The target is large ribosomal subunit protein uL29 from a Planctomycetota bacterium, possibly just one domain of it. The site comprises helical surfaces rich in lysine and arginine, with exposed leucines and an adjoining loop.

Target sequence: MTFDALRGQPEKELQAKQNQLAQENFKAQFTTEAMTPQRGTEIRNRRRELARIRTVLEGRKALERAKAEEQTIEGKLKLLGKPHEGDQAQKRSRTKLKNRLSQVKRTIRELDALSKGK

The starting design is a helical minibinder of 80 residues: SNLSPAEKRADAEDSIDILRGRVNFWKKNGVPVSELERAIERMQEFKEQGQFKEVQELVEEIERNMERASELADELRRAQ

Predicted starting complex, target first:
């Protein structure tokens, strides 16, 4: 199954496929059947599909965590309140948070683009 | 959010530090802060007990009152 097809599937279905393919490869490890070109191809294809599924699932986790961090940073900026003259600690904290927020927003854009492919 | 317990603790620590800095600024400017200081102590206790939802609820409660404290601090500063 291609990345495009996998990216369209719910996480529950991807996890089920991951478990199924891992079981099939585990069972293949203990068989006494002779290695044939067809059997070798099947094992390699299952490993490649497992890697593709892991990539899709890891990308979704990373996007979810980045969005959670964005919300956390926005909450901290709200907690700092409006700028006050003479409060240098507040000013430094605001700058640090705004810089981090910009980085997190870039990460979200990049991860969202990857989840959609080309 | 799906933060880990360690990430939730760090977030709570950051929020408490931010509030302490603001309360210290208000205190220097003559704003009465005893209730806010007690609330910060409760947040520290909740954080140490791993009760991060309760920390966030106190942060939100304090946040609703922060604009007034900031305005009072600015007025008192200008009067000096």
């Amino acid at each position: 199954m291609t990345f495009d097809a996998l990216r369209g599937q719910p996480e529950k279905e991807l996890q089920a496929k991951q478990n199924q393919l891992a079981q099939e490869n585990f069972k293949a490890q203990f068989t006494t059947e002779a290695m044939t070109p067809q059997r070798g191809t099947e094992i390699r294809n299952r490993r490649r599909e497992l890697a593709r599924i892991r990539t899709v699932l890891e990308g979704r986790k990373a996007l979810e965590r980045a969005k959670a961090e964005e919300q956390t940073i926005e909450g901290k900026l709200k907690l700092l309140g409006k700028p006050h003259e003479g409060d240098q600690a507040q000013k430094r904290s605001r700058t640090k948070l705004k810089n981090r927020l910009s980085q997190v927003k870039r990460t979200i854009r990049e991860l969202d683009a990857l989840s959609k492919g080309k | 959010s799906n933060l880990s317990p360690a990430e939730k603790r760090a977030d709570a620590e950051d929020s408490i530090d931010i509030l302490r800095g603001r309360v210290n600024f208000w205190k220097k400017n003559g704003v009465p802060v005893s209730e806010l200081e007690r609330a910060i102590e409760r947040m520290q206790e909740f954080k140490e007990q791993g009760q991060f939802k309760e920390v966030q609820e106190l942060v939100e409660e304090i946040e609703r009152n922060m604009e007034r404290a900031s305005e009072l601090a600015d007025e008192l500063r200008r009067a000096q």

All structures and binding outcomes here are computed, and none is measured. Each candidate carries substitutions in the binder and is compared with the reference, the best design so far. The contact partners named are always target residues.

## Candidate 1: Leu3Lys and Asp14Glu

Binder Leu3, in a loop, grazes target Thr72, while Asp14, on helix 1, lies against Lys76 and forms a salt bridge with it. When tested, this candidate should come out ahead of the starting design, and it becomes the reference.

Lys3 pairs with Glu69 and hydrogen-bonds to Thr72. Glu14 keeps Lys76 and, one carbon longer, also reaches Arg100. Either change could outweigh the loss of binder Glu67's salt bridge to Lys82.

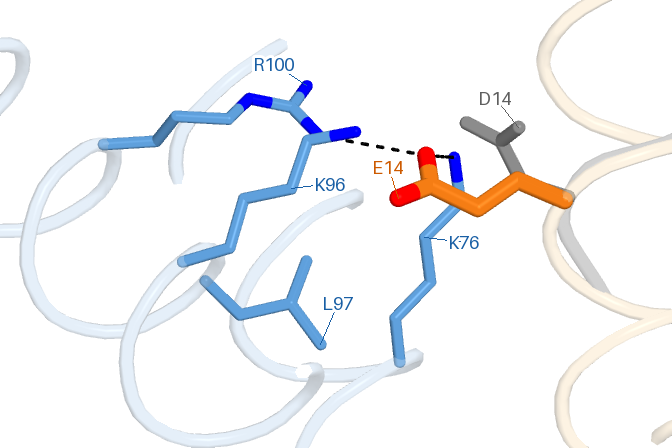
Asp14Glu beside target Lys76, Lys96, Leu97 and Arg100, with the old side chain gray, the new one orange and target residues blue. Each close-up shows one of several predicted models, with close polar atoms joined by dashes; the description keeps to bonds found in a majority of the models.

## Candidate 2: Ser15Val and Ser34Glu

Ser15 on helix 1 only brushes target Lys76 and Leu79, and Ser34 on helix 2 has no lasting partner. Adding these substitutions should make binding tighter, so both are carried forward.

Val15 rests against Lys76 and Leu79, while Glu34 makes no stable contact and binder Asp74 loses its hydrogen bond to His84. Added nonpolar packing is the likelier explanation, though valine is not tested alone.

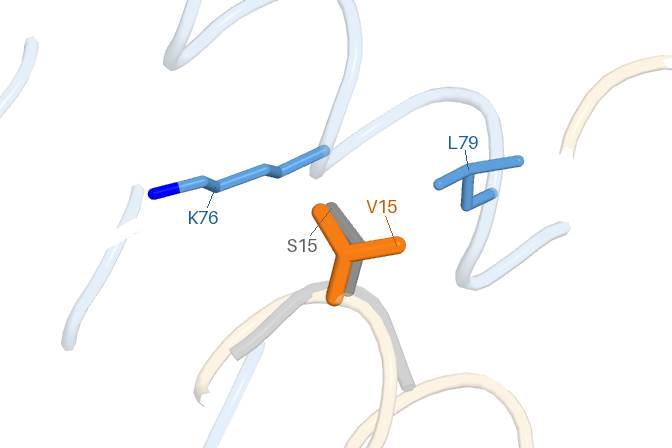
Ser15Val beside target Lys76 and Leu79.

## Candidate 3: Ile18Ala and Phe25Glu

On helix 1, Ile18 nestles against target Lys76, Leu79 and Leu80, and Phe25 against His84 and Asp87. With these substitutions, predicted affinity falls sharply, and the reference stands.

No reliable complex emerges, so new contacts cannot be read. Alanine presumably leaves a gap by the leucines, and glutamate could repel Asp87.

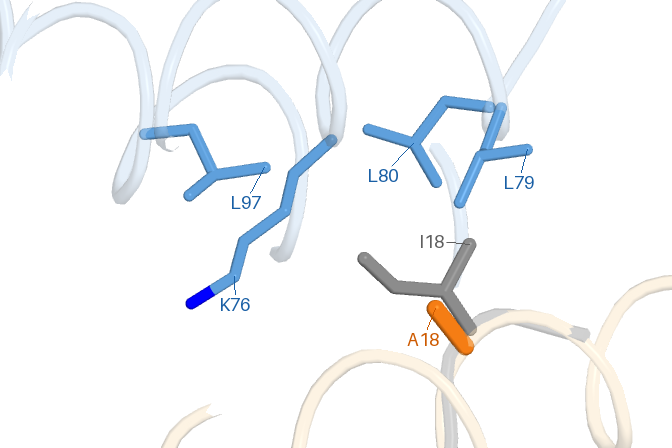
Ile18Ala overlaid on the reference pose, with target Lys76, Leu79, Leu80 and Leu97.

## Candidate 4: Lys3Ile and Glu14Lys

In the reference, Lys3 hydrogen-bonds to target Thr72, and Glu14 bridges Lys76 and Arg100. The predicted result is a large loss in binding, and neither substitution is kept.

The binder's placement becomes uncertain. Isoleucine's side chain cannot hydrogen-bond, and Lys14 would face two positive partners, a plausible source of repulsion.

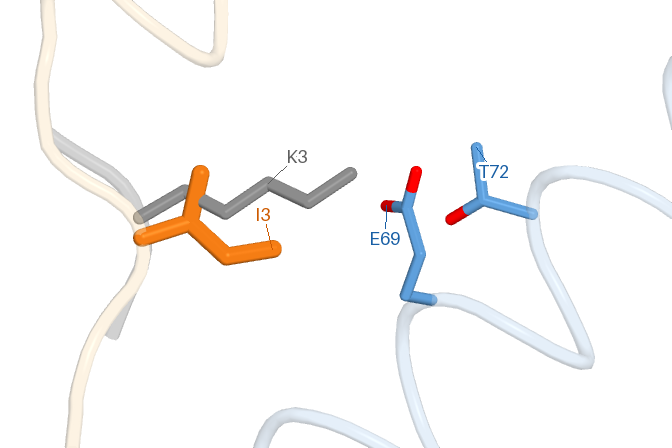
Lys3Ile overlaid on the reference pose, with target Glu69 and Thr72.

## Candidate 5: Lys3Arg and Ile18Asp

These substitutions replace the lysine bonded to target Thr72 and the isoleucine lying against Lys76, Leu79 and Leu80. Next to the reference, the variant is expected to bind far worse, and it is dropped.

There is no trustworthy pose. Arginine preserves the charge at position 3, so suspicion falls mainly on aspartate, whose charge would be costly to bury against leucines.

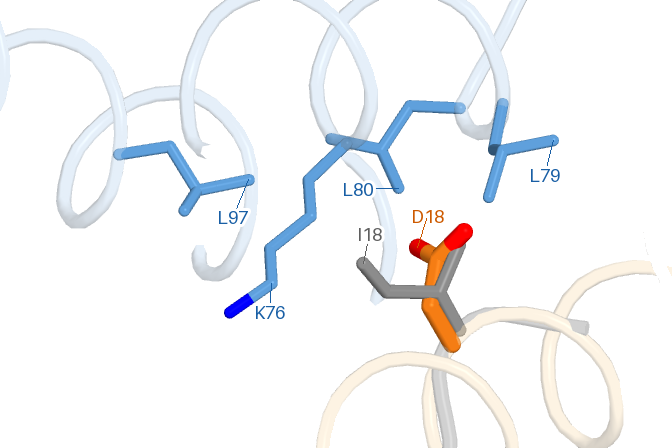
Ile18Asp overlaid on the reference pose, with target Lys76, Leu79, Leu80 and Leu97.

## Candidate 6: Ile18Val and Arg22Glu

Ile18 contacts target Lys76 and both leucines. One turn along, Arg22 leans on Leu80 and hydrogen-bonds to the backbone of Leu79 and Leu80. This pair should finish far behind the reference, which stays.

No dependable arrangement is found. Valine trims the nonpolar contact, and glutamate cannot donate hydrogen bonds to backbone carbonyls as arginine can. Either may contribute.

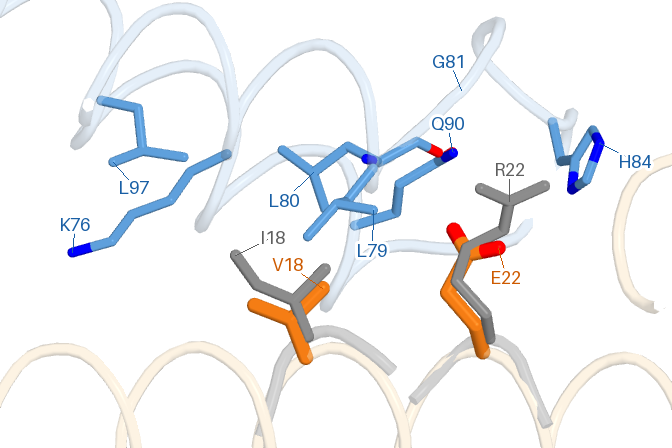
Ile18Val and Arg22Glu overlaid on the reference pose, with target residues including Lys76, Leu79, Leu80 and His84.

## Candidate 7: Asp11Glu and Glu63Gln

Asp11 on helix 1 pairs with target Lys76 but sits near the like-charged Glu69. Glu63 on helix 3 pairs with Lys78 and touches Leu79. Making these substitutions should weaken binding, so they are set aside.

Glu11 has the same partners as aspartate. Neutral Gln63 keeps Leu79 but gives up the salt bridge, and binder Lys3 loses Thr72. These lost polar contacts may explain the decline.

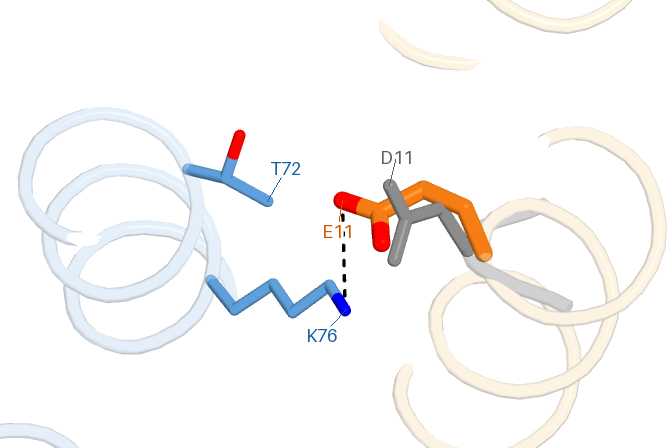
Asp11Glu beside target Thr72 and Lys76.

## Candidate 8: Glu14Thr and Glu63Lys

Both glutamates form salt bridges, Glu14 with target Lys76 and Arg100, and Glu63 with Lys78. Once they are replaced, computed affinity falls, leaving the reference unchanged.

Thr14 still touches Lys76 and Lys63 still touches Leu79, but their salt bridges are gone. Packing alone seems a poor replacement for charge pairing on this basic surface.

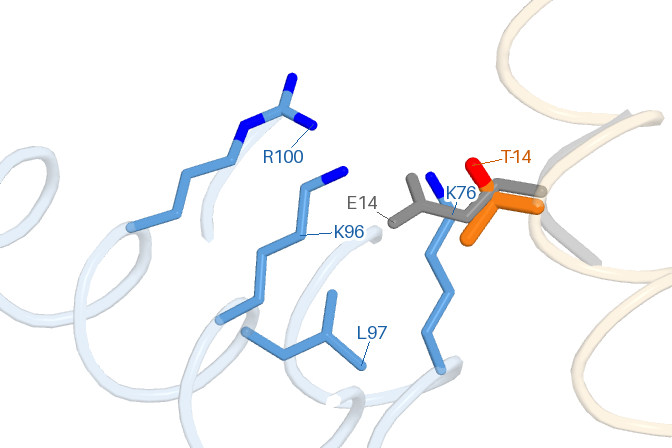
Glu14Thr beside target Lys76, Lys96, Leu97 and Arg100.

## Candidate 9: Asp11Asn and Glu14Asp

Asp11 and Glu14 both pair with target Lys76, and Glu14 also reaches Arg100. Modelled binding shows a loss relative to the reference, and the candidate is discarded.

Asn11 avoids the repulsion from Glu69 but offers Lys76 only a hydrogen bond. Asp14 holds Lys76 and misses Arg100, suggesting that reach matters as well as charge.

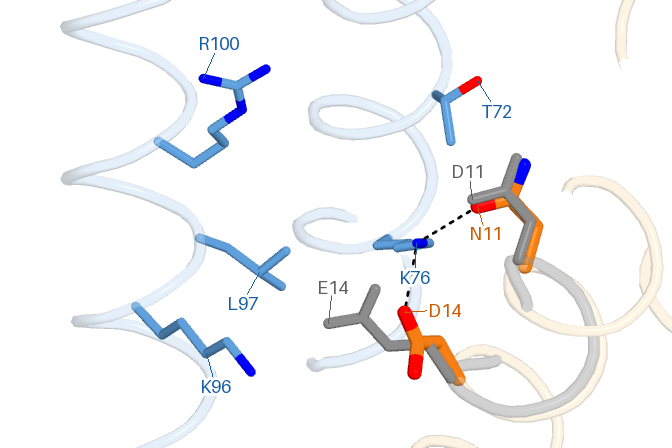
Asp11Asn and Glu14Asp beside target Thr72, Lys76, Lys96, Leu97 and Arg100.

## Candidate 10: Glu14Asp and Arg22Met

Glu14 links target Lys76 and Arg100, while Arg22 grips the backbone of Leu79 and Leu80. Compared with the reference, this variant is predicted to bind much worse and goes no further.

Its pose is unresolved. Asp14 allowed a defined complex in candidate 9, which points toward methionine, a long side chain that lacks arginine's hydrogen-bond donors.

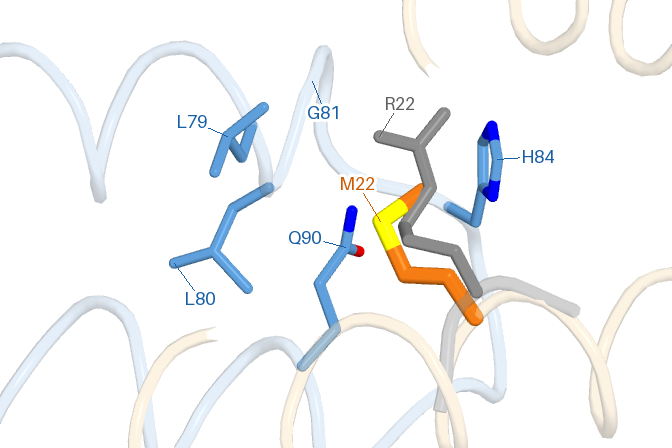
Arg22Met overlaid on the reference pose, with target Leu79, Leu80, Gly81, His84 and Gln90.

## Candidate 11: Val15Trp and Arg22Val

Val15 sits against target Lys76 and Leu79, and Arg22 bonds to the backbone of Leu79 and Leu80. The variant should trail the reference by a wide margin, so the reference remains.

No convincing complex forms. Tryptophan may be too bulky for valine's place, and Val22 has neither arginine's reach nor its polar tip.

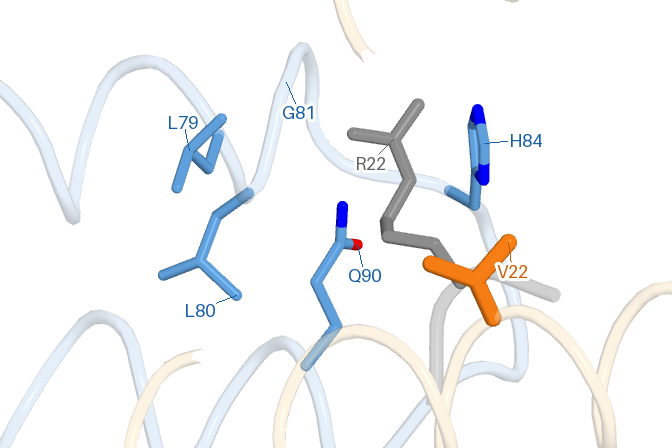
Arg22Val overlaid on the reference pose, with target Leu79, Leu80, Gly81, His84 and Gln90.

## Candidate 12: Val15Gly and Phe25Asn

Val15 contacts target Lys76 and Leu79, and Phe25 covers His84 and Asp87 in the loop. Introducing these substitutions should make binding much weaker, and neither is retained.

The binder finds no well-defined position. Both changes remove nonpolar surface, and glycine may also destabilize helix 1.

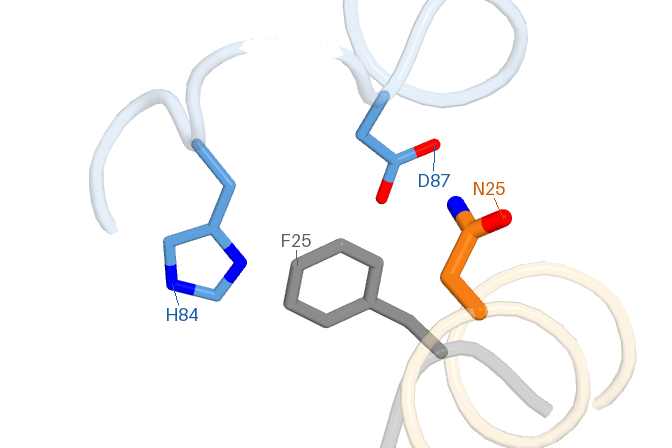
Phe25Asn overlaid on the reference pose, with target His84 and Asp87.

## Candidate 13: Asp11Glu and Ser70Glu

Asp11 pairs with target Lys76 near Glu69, while Ser70 on helix 3 skims His84. With glutamate at both positions, predicted affinity drops, and the reference holds.

Glu11 keeps Lys76 and now avoids Glu69. Glu70 lies against Lys82 and hydrogen-bonds to His84. These contacts look favorable and do not explain the loss.

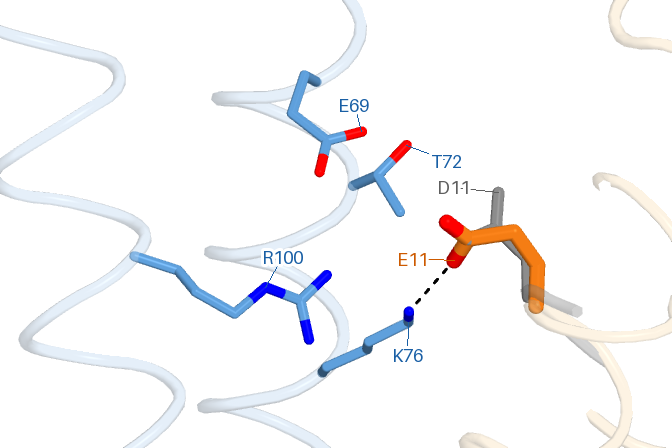
Asp11Glu beside target Glu69, Thr72, Lys76 and Arg100.

## Candidate 14: Glu14Phe and Phe25Tyr

Glu14 bridges target Lys76 and Arg100, and Phe25 meets His84 and Asp87. The computed outcome is a large loss in binding, so the candidate is left behind.

Phe14 contacts Lys76, Ser93 and Leu97 but forms no salt bridges. Tyr25 keeps only His84, and binder Arg22 loses its bond to the Leu80 backbone. The new packing apparently cannot repay these losses.

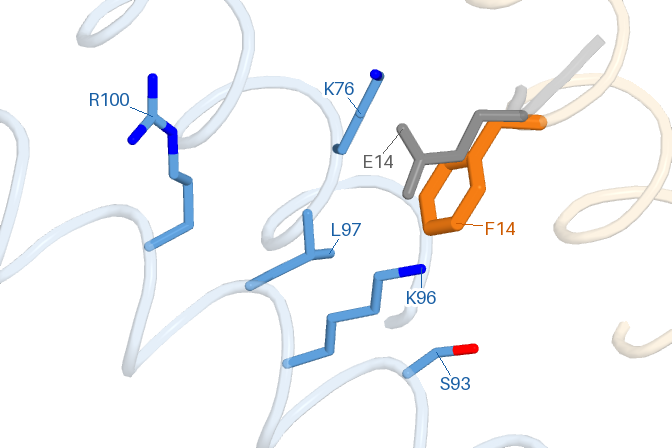
Glu14Phe beside target Lys76, Ser93, Lys96, Leu97 and Arg100.

## Candidate 15: Arg22Phe and Phe25Leu

Arg22 bonds to the backbone of target Leu79 and Leu80, and Phe25 rests on His84 and Asp87. Beside the reference, this variant is expected to bind far worse and is not adopted.

No credible pose results. Phe22 cannot supply arginine's hydrogen bonds, and Leu25 lacks a flat ring to lay against the loop. Either could be responsible.

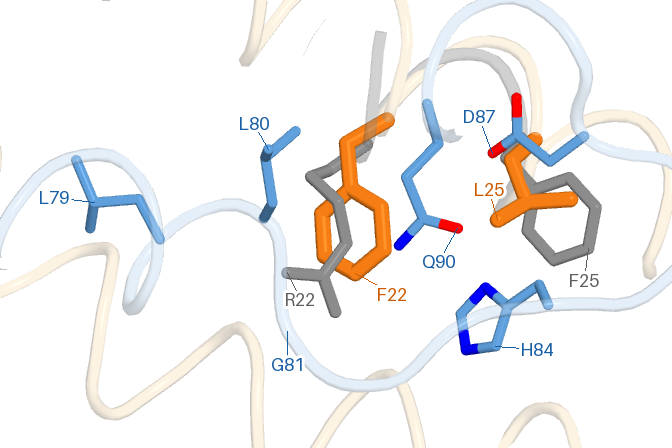
Arg22Phe and Phe25Leu overlaid on the reference pose, with target residues including Leu79, Leu80, His84 and Asp87.

## Candidate 16: Trp26Phe and Ala73Val

Neither Trp26 on helix 1 nor Ala73 on helix 3 has a lasting contact with the target. When tested, the pair should come out ahead of the reference, and both substitutions are kept.

Val73 now touches target His84, while Phe26 still has no stable partner. Binder Arg22 gains a hydrogen bond to His84, a salt bridge to Asp87 and contact with Gln90, giving up the Leu79 backbone and its packing against Leu80. Binder Glu63 leaves Leu79. A closer fit around the loop may explain the gain, though neither substitution can be credited alone.

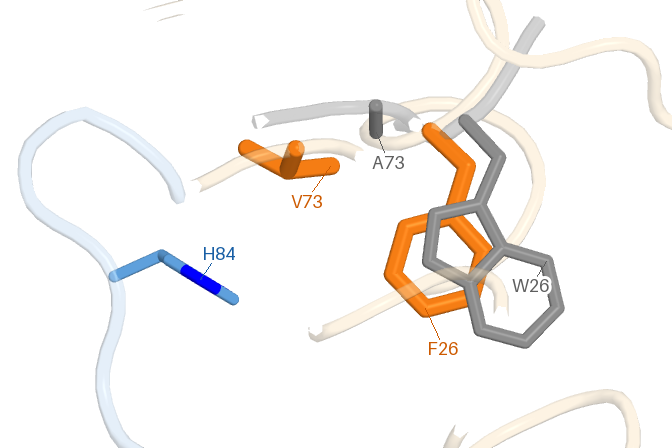
Trp26Phe and Ala73Val, with target His84.

## What the target wants

Candidate 16 is the best design overall and is predicted to bind far better than the start, with a confidently modelled interface. It carries Leu3Lys, Asp14Glu, Ser15Val, Trp26Phe, Ser34Glu and Ala73Val.

Final sequence: SNKSPAEKRADAEEVIDILRGRVNFFKKNGVPVEELERAIERMQEFKEQGQFKEVQELVEEIERNMERASELVDELRRAQ

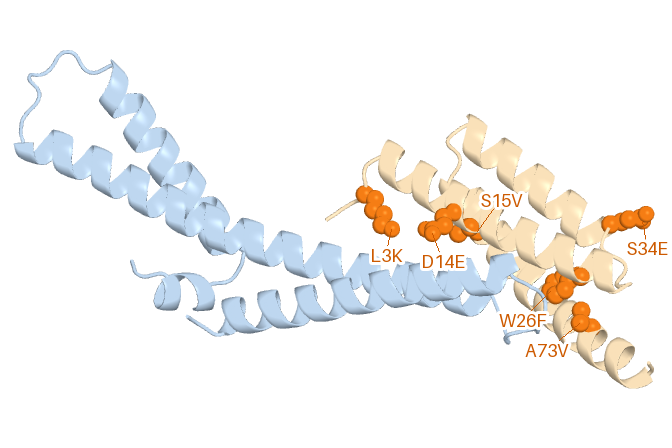
The final complex, with the target pale blue, the binder pale orange and side chains that differ from the start as orange spheres.

The predictions favor a nonpolar center, with binder Val15, Ile18 and Val59 gathered around target Leu79, and Ile18 also covering Leu80. Beside it they favor acids: Glu7 for target Arg65, Asp11 for Lys76, and the longer Glu14 for Lys76, Lys96 and Arg100. Binder Lys3 adds a hydrogen bond to Thr72.

At the target's loop, they favor arginine at binder position 22, bonding to the Leu80 backbone, His84 and Asp87, with Phe25 and Val73 against His84. Binder Asp74 engages Lys82 and His84, and Arg77 reaches the Glu85 backbone.

Because substitutions come in pairs, individual effects remain inferences. Still, the predictions argue against shrinking or charging Ile18, replacing Arg22 or Phe25, putting glycine or tryptophan at position 15, and altering the acids at 11, 14 and 63.